Engineer: A loop phenylalanine stands out at this site on bacterial ribosome-binding factor A, beside a helix rich in polar and basic side chains.

The target is: MARIRIGRLESELTKIITRTISAKLRDKNLAFITIRNLELSNDMSYAKIFYTFIGKMNKKNVQTALEKSSGVFKSEIAKAKFMRKIPNLIFQFDDISEKTRSLDDIFEKIHAEQDKNENT

The starting minibinder is: SDEEKEAIREFLMEKLATILGLKEVEKEKGKESVFLLKKGGKIVLIAIVDIFEDGSIRLRVKAKKEKELEFKDPEDAVHGMVKLEDWYKELQ

A model of the two together, with the target as the first chain:
Amino acid sequence: MARIRIGRLESELTKIITRTISAKLRDKNLAFITIRNLELSNDMSYAKIFYTFIGKMNKKNVQTALEKSSGVFKSEIAKAKFMRKIPNLIFQFDDISEKTRSLDDIFEKIHAEQDKNENT
Amino acid sequence: SDEEKEAIREFLMEKLATILGLKEVEKEKGKESVFLLKKGGKIVLIAIVDIFEDGSIRLRVKAKKEKELEFKDPEDAVHGMVKLEDWYKELQ
């Protein structure tokens, strides 16, 4: 029961944050962000928001822009009126999902090439 | 480059799906510009995303009705596609 309700709140929060970036925030640092996952604490005091982005972006600038926009995100969440307590928003870059997929593929290909050449 | 265009198309469609509350985005086999947005395993919206040489974008969407939007670049599309939220809600 409580876990299902939290999952629905996490989905609504993800939608609101994504929409707010597109509709309310005209910040080039945030335009190409994808919200990968959102974890709402059991007492709903905070939400961890894991994000990635495409293109060449400065991670520090993106992180700063997200943190500076926290008030706008909270205002939009409050307007939606599905939560009584508005969580603090904690943004964390999800480096593993983006880098691991790309770098692991390259690393695996390099190792496969080296093994073939060395076996001769 | 074609790889950059493909990444931009996929990014835009995942963002649109999130805004519309749809769970799945599937690229149609053999068609780079055509995307199937799904809810509960059913296709509820078909999107065609054309990226032109000057970087402009044409987004055509079909559900019960059709809508076409044009954008000057990918950042413009990120902001402008929000208009589809109200359009899609009116069809529900």

Analyst: Every structure and binding effect here is computed, with nothing measured. That phenylalanine is target Phe32, and binder Phe11, Pro74 and Val78 gather around it from two helices.

Engineer: In the first round, is binder Lys23→Glu an improvement or a regression?

Analyst: A predicted regression. Lys23, on the binder's first strand, only grazes target Ser11, and the glutamate variant has no reliable placement. So faint a contact doesn't explain the loss.

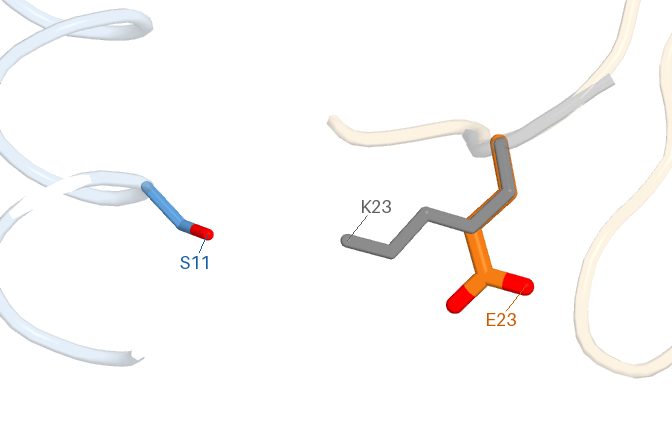
Lys23→Glu overlaid on the earlier pose near target Ser11, with the old side chain gray, the new one orange and the target blue. Only one of the repeated predictions is pictured each time, with dashes for its possible hydrogen bonds; the text counts only contacts that most of the models share.

Engineer: Should I prioritize Glu75→Thr + Glu85→Asp?

Analyst: No, predicted binding falls. On the binder's second helix, Glu75 rests against target Lys28 and Ala31, while Glu85 forms a salt bridge with target Arg19. Shorter side chains may reach less well, but the variant's pose is uncertain and neither substitution can be singled out.

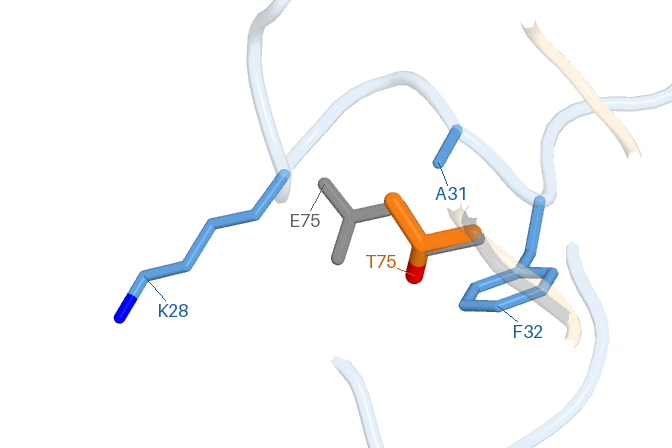
Glu75→Thr overlaid on the earlier pose, with target Lys28, Ala31 and Phe32.

Engineer: I'm thinking about Ile19→Thr. Worth it?

Analyst: Probably not; binding is predicted to fall, with no dependable pose. Ile19, on the binder's first helix, brushes target Lys15, Thr18, Arg19 and Ser22. A smaller, polar residue may support that edge less well.

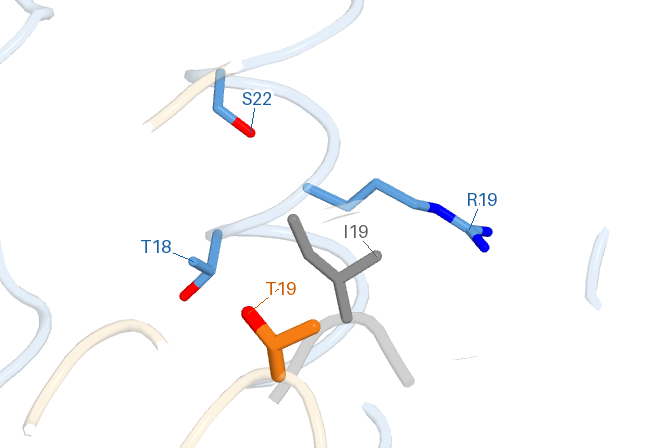
Ile19→Thr beside target Thr18, Arg19 and Ser22.

Engineer: Is Pro74→Tyr + His79→Glu an improvement or a regression?

Analyst: A regression in modelled binding. Binder Pro74 lies against target Phe32, and binder His79 hydrogen-bonds to the target's Ser22 backbone while leaning on its Arg26. The variant cannot be placed reliably; either the added bulk or the new charge could be responsible.

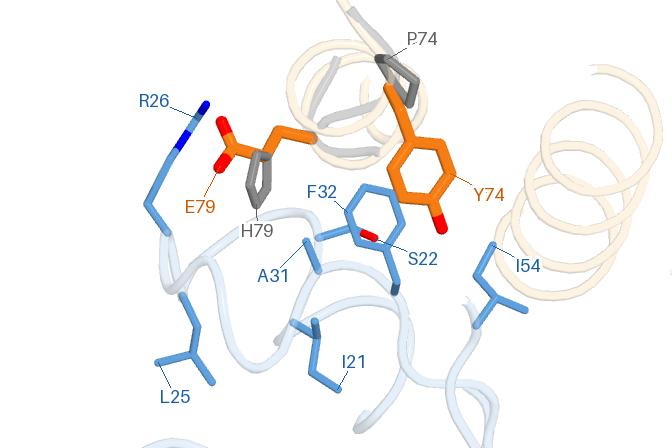
Pro74→Tyr + His79→Glu overlaid on the earlier pose, with target Ser22, Arg26 and Phe32.

Engineer: Should I prioritize His79→Leu alone?

Analyst: No, binding is expected to fall, and no clear pose emerges. Leucine has neither histidine's flat ring nor its hydrogen-bonding nitrogens, which suggests that hydrophobic bulk alone doesn't suit the spot by target Ser22 and Arg26.

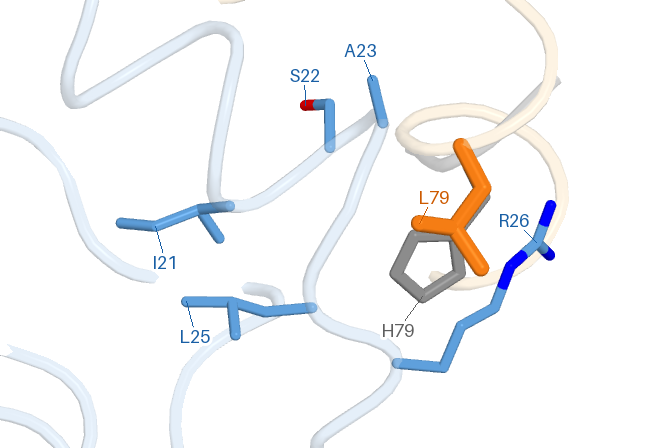
His79→Leu overlaid on the earlier pose, near target Ser22 and Arg26.

Engineer: Is Phe11→Ile worth it?

Analyst: Probably not; predicted binding drops. Binder Phe11 nestles against target Phe32 and Ile54, whereas the isoleucine variant has no trustworthy placement. A broad aromatic ring plausibly covers that hydrophobic patch better.

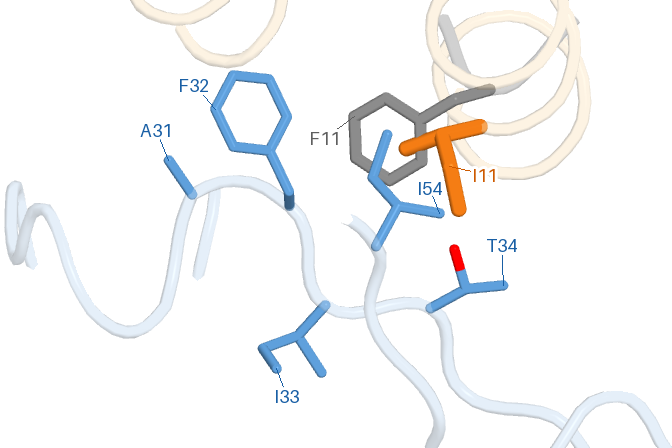
Phe11→Ile beside target Phe32 and Ile54.

Engineer: Leu36→Tyr + Ile46→Glu: improvement or regression?

Analyst: A predicted improvement, making this the best design so far. These positions, on the binder's second and third strands, have no lasting target contact before or after. Elsewhere, binder Glu14 gains a salt bridge with target Arg36, so the benefit may be indirect. Both substitutions carry forward, their contributions unseparated.

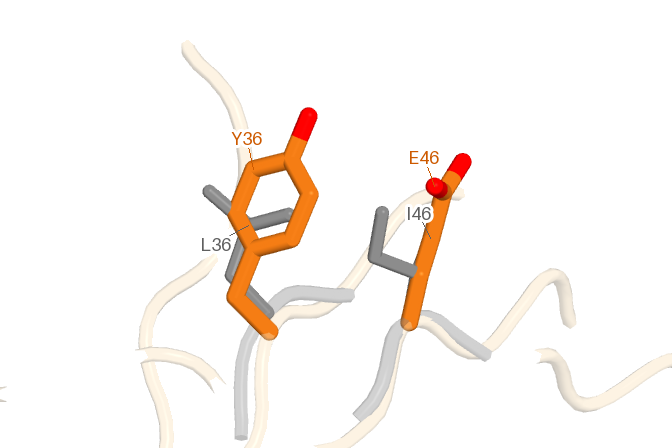
Leu36→Tyr + Ile46→Glu, with no target residue close enough to draw.

Engineer: On that background, should I prioritize Glu14→Phe + Glu85→Val?

Analyst: No, computed binding falls sharply and the pose becomes uncertain. Binder Glu14 pairs with target Arg36, and binder Glu85 with target Arg19. Uncharged replacements can make neither salt bridge, a likely cause, though their shares are unknown.

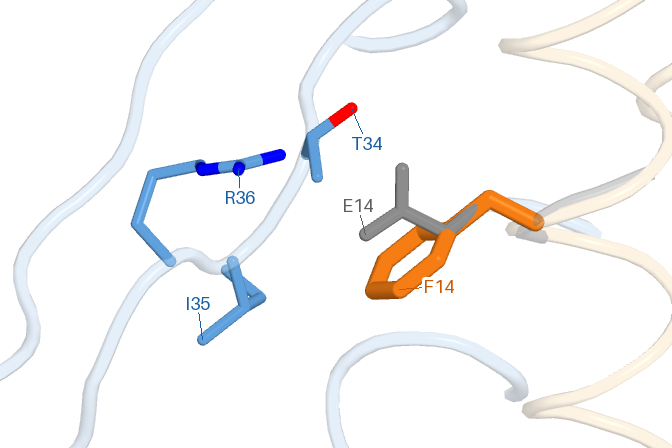
Glu14→Phe overlaid on the earlier pose, with target Thr34, Ile35 and Arg36.

Engineer: I'm considering His79→Arg. Worth it?

Analyst: Probably not; a large loss is predicted, without a reliable pose. Arginine can donate hydrogen bonds, but may be too long to reproduce histidine's fit at target Ser22, and it would bring positive charge near target Arg26.

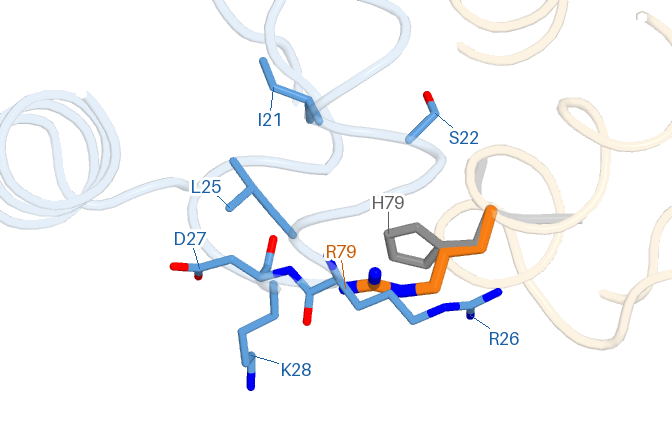
His79→Arg overlaid on the earlier pose, near target Ser22, Arg26 and Lys28.

Engineer: Is Thr18→Trp + Glu75→Gln an improvement or a regression?

Analyst: A large predicted regression, with no settled placement. Binder Thr18 sits against the target's own Thr18, where tryptophan may be too big. Glutamine also removes a negative charge beside target Lys28, so either could contribute.

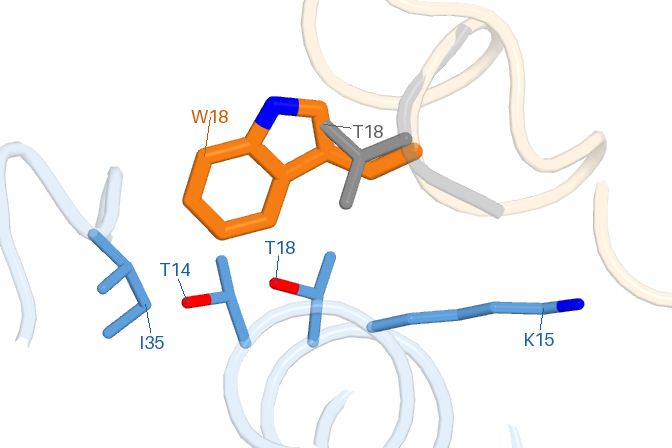
Binder Thr18→Trp overlaid on the earlier pose, with target Thr14, Lys15 and Thr18.

Engineer: Should I prioritize Ile19→Phe?

Analyst: No, predicted binding drops steeply, and the light contacts along the target helix give way to an uncertain pose. Since threonine also loses here, isoleucine's particular size and shape may matter, perhaps within the binder itself.

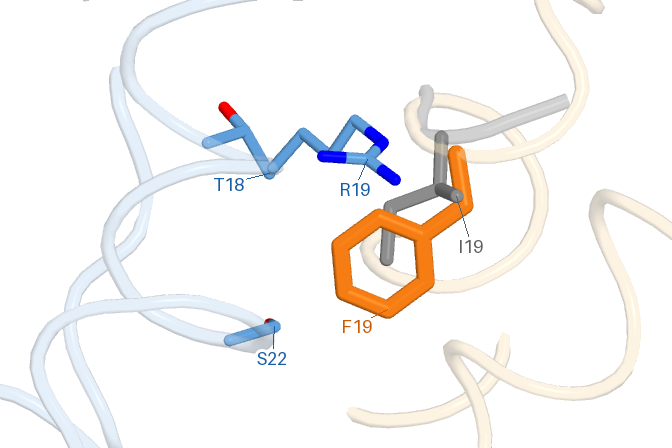
Ile19→Phe overlaid on the earlier pose, with target Thr18, Arg19 and Ser22.

Engineer: Would Glu75→Leu + Glu90→Ser be worth it?

Analyst: Probably, yes. A gain is predicted, and both carry forward. Binder Leu75 keeps the contact with target Lys28 and trades target Ala31 for Phe32, a plausible hydrophobic match. Binder position 90, on the same helix, has no steady target contact either way, but could still contribute. Binder His79 now rests against target Ser22, losing the hydrogen bond.

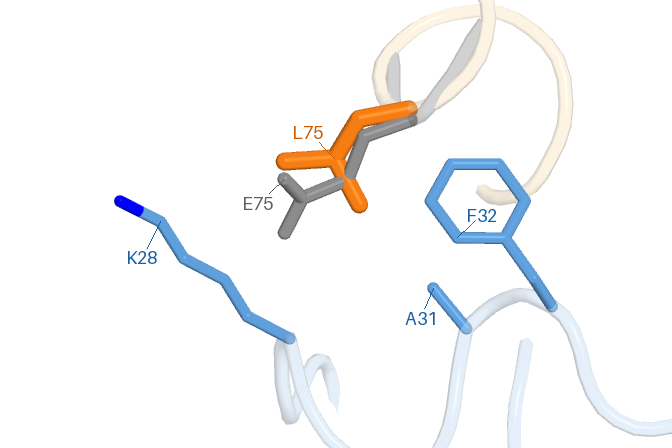
Glu75→Leu beside target Lys28, Ala31 and Phe32.

Engineer: Against the best design so far, is Lys23→Phe + Glu85→Asp an improvement or a regression?

Analyst: A large computed regression. Binder Phe23 meets target Ser11 more fully than lysine does, and Asp85 keeps the salt bridge to target Arg19. However, binder Val78 loses its backbone hydrogen bond to target Ser22. That may matter, since the local contacts don't explain the drop.

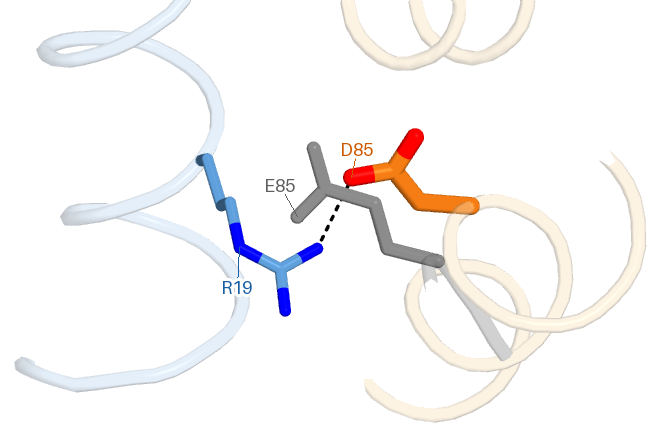
Glu85→Asp beside target Arg19.

Engineer: Should I prioritize Thr18→Val + Pro74→Lys?

Analyst: No, modelled binding falls. Binder Val18 touches target Thr14 as well as Thr18, and binder Lys74 still meets target Phe32, but the pose shifts. Keeping the same neighbours apparently doesn't ensure the same fit.

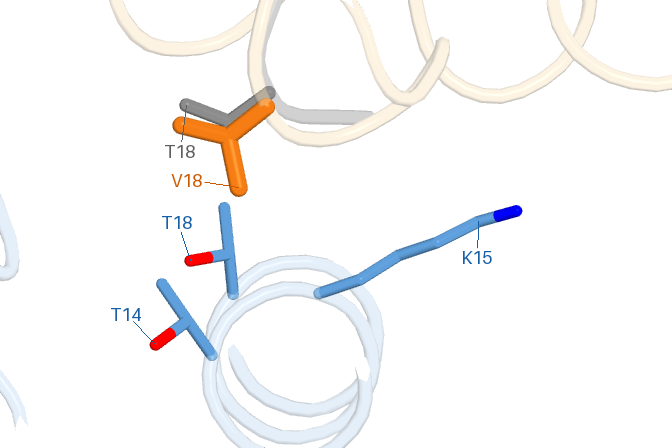
Binder Thr18→Val beside target Thr14, Lys15 and Thr18.

Engineer: What about Thr18→Val + His79→Asn? Worth it?

Analyst: Probably not; binding is predicted to fall a long way, with no dependable pose. Asparagine may be too small to span target Ser22 and Arg26 as histidine does. Still, this round and the previous one share the valine facing target Thr18, so it could also be costly.

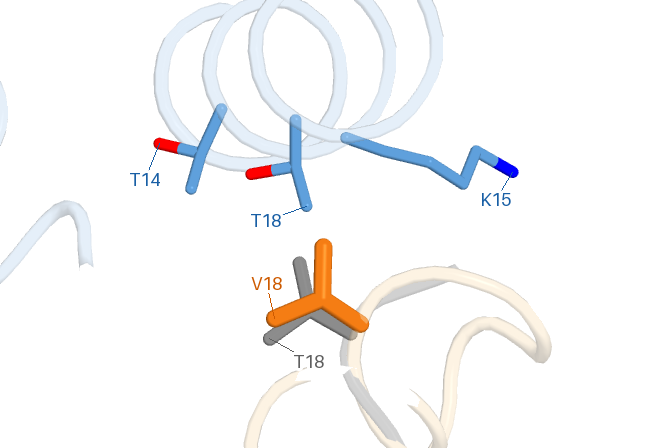
Binder Thr18→Val overlaid on the earlier pose, with target Thr14, Lys15 and Thr18.

Engineer: Is binder Lys15→Arg an improvement or a regression?

Analyst: A large predicted improvement, and it carries forward. From the first helix, lysine hydrogen-bonds to the backbone of target Ile33. Arginine keeps that bond, adds others to target Ser22 and the Ala31 backbone, and lies against target Thr18. Its guanidinium group donates in several directions, probably tying these parts of the site together. Binder His79 also regains its bond to the target's Ser22 backbone.

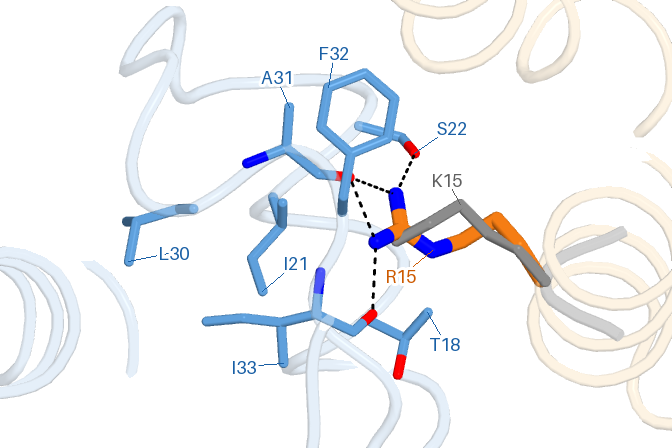
Binder Lys15→Arg among target Thr18, Ser22, Ala31 and Ile33.

Engineer: Should I prioritize Ile43→Pro + Leu75→Glu?

Analyst: No particular reason; predicted binding is about unchanged, so neither is kept. Binder position 43, on the third strand, has no steady target contact in either form. Glu75 only skims target Lys28, Ala31 and Phe32, so leucine's closer packing may be dispensable, unless the proline masks a loss.

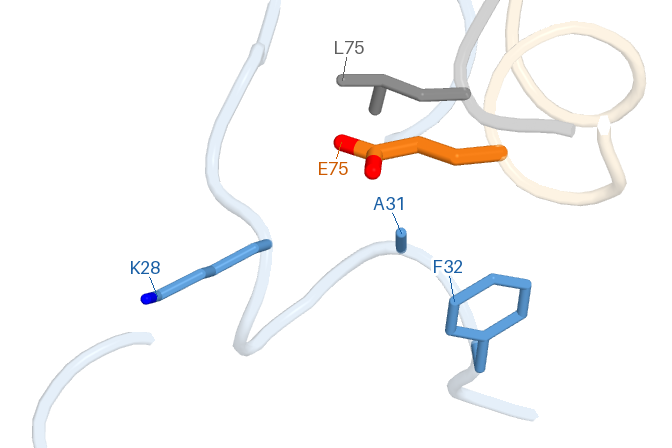
Leu75→Glu beside target Lys28, Ala31 and Phe32.

Engineer: Which design comes out best overall?

Analyst: The one with Lys15→Arg + Leu36→Tyr + Ile46→Glu + Glu75→Leu + Glu90→Ser. It is predicted to bind far better than the start, with a confidently modelled interface.

Its sequence is: SDEEKEAIREFLMERLATILGLKEVEKEKGKESVFYLKKGGKIVLEAIVDIFEDGSIRLRVKAKKEKELEFKDPLDAVHGMVKLEDWYKSLQ

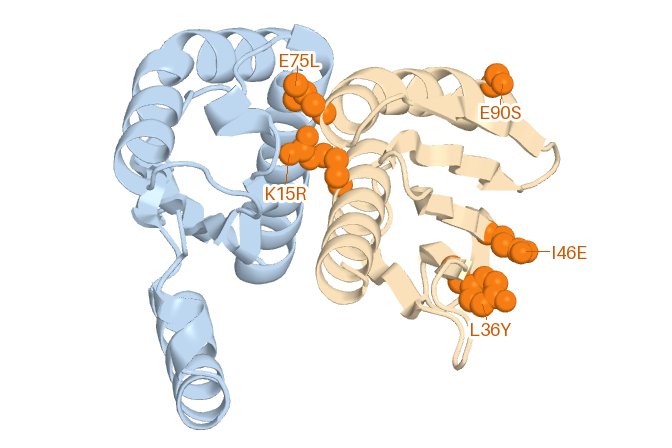
The final complex, with the target pale blue, the binder pale orange and side chains that differ from the start as orange spheres.

Engineer: So what does this target want from a binder?

Analyst: The predictions favor arginine at binder position 15, bonding to target Ser22 and the backbone on either side of Phe32. Around target Phe32 they favor a hydrophobic cluster of binder Phe11, Pro74 and Val78, with leucine at 75 a less certain preference. Binder His79 and the Val78 backbone hold target Ser22, while binder Val82 covers target Ala23. Acidic Glu14 and Glu85 pair with target Arg36 and Arg19, small binder Thr18 fits against the target helix, and binder Lys23 hydrogen-bonds to target Ser11.

On the binder, they disfavor leucine or arginine at 79, isoleucine at 11, glutamate at 23, threonine or phenylalanine at 19, and removing both salt bridges together. Even a position with little target contact can change predicted binding.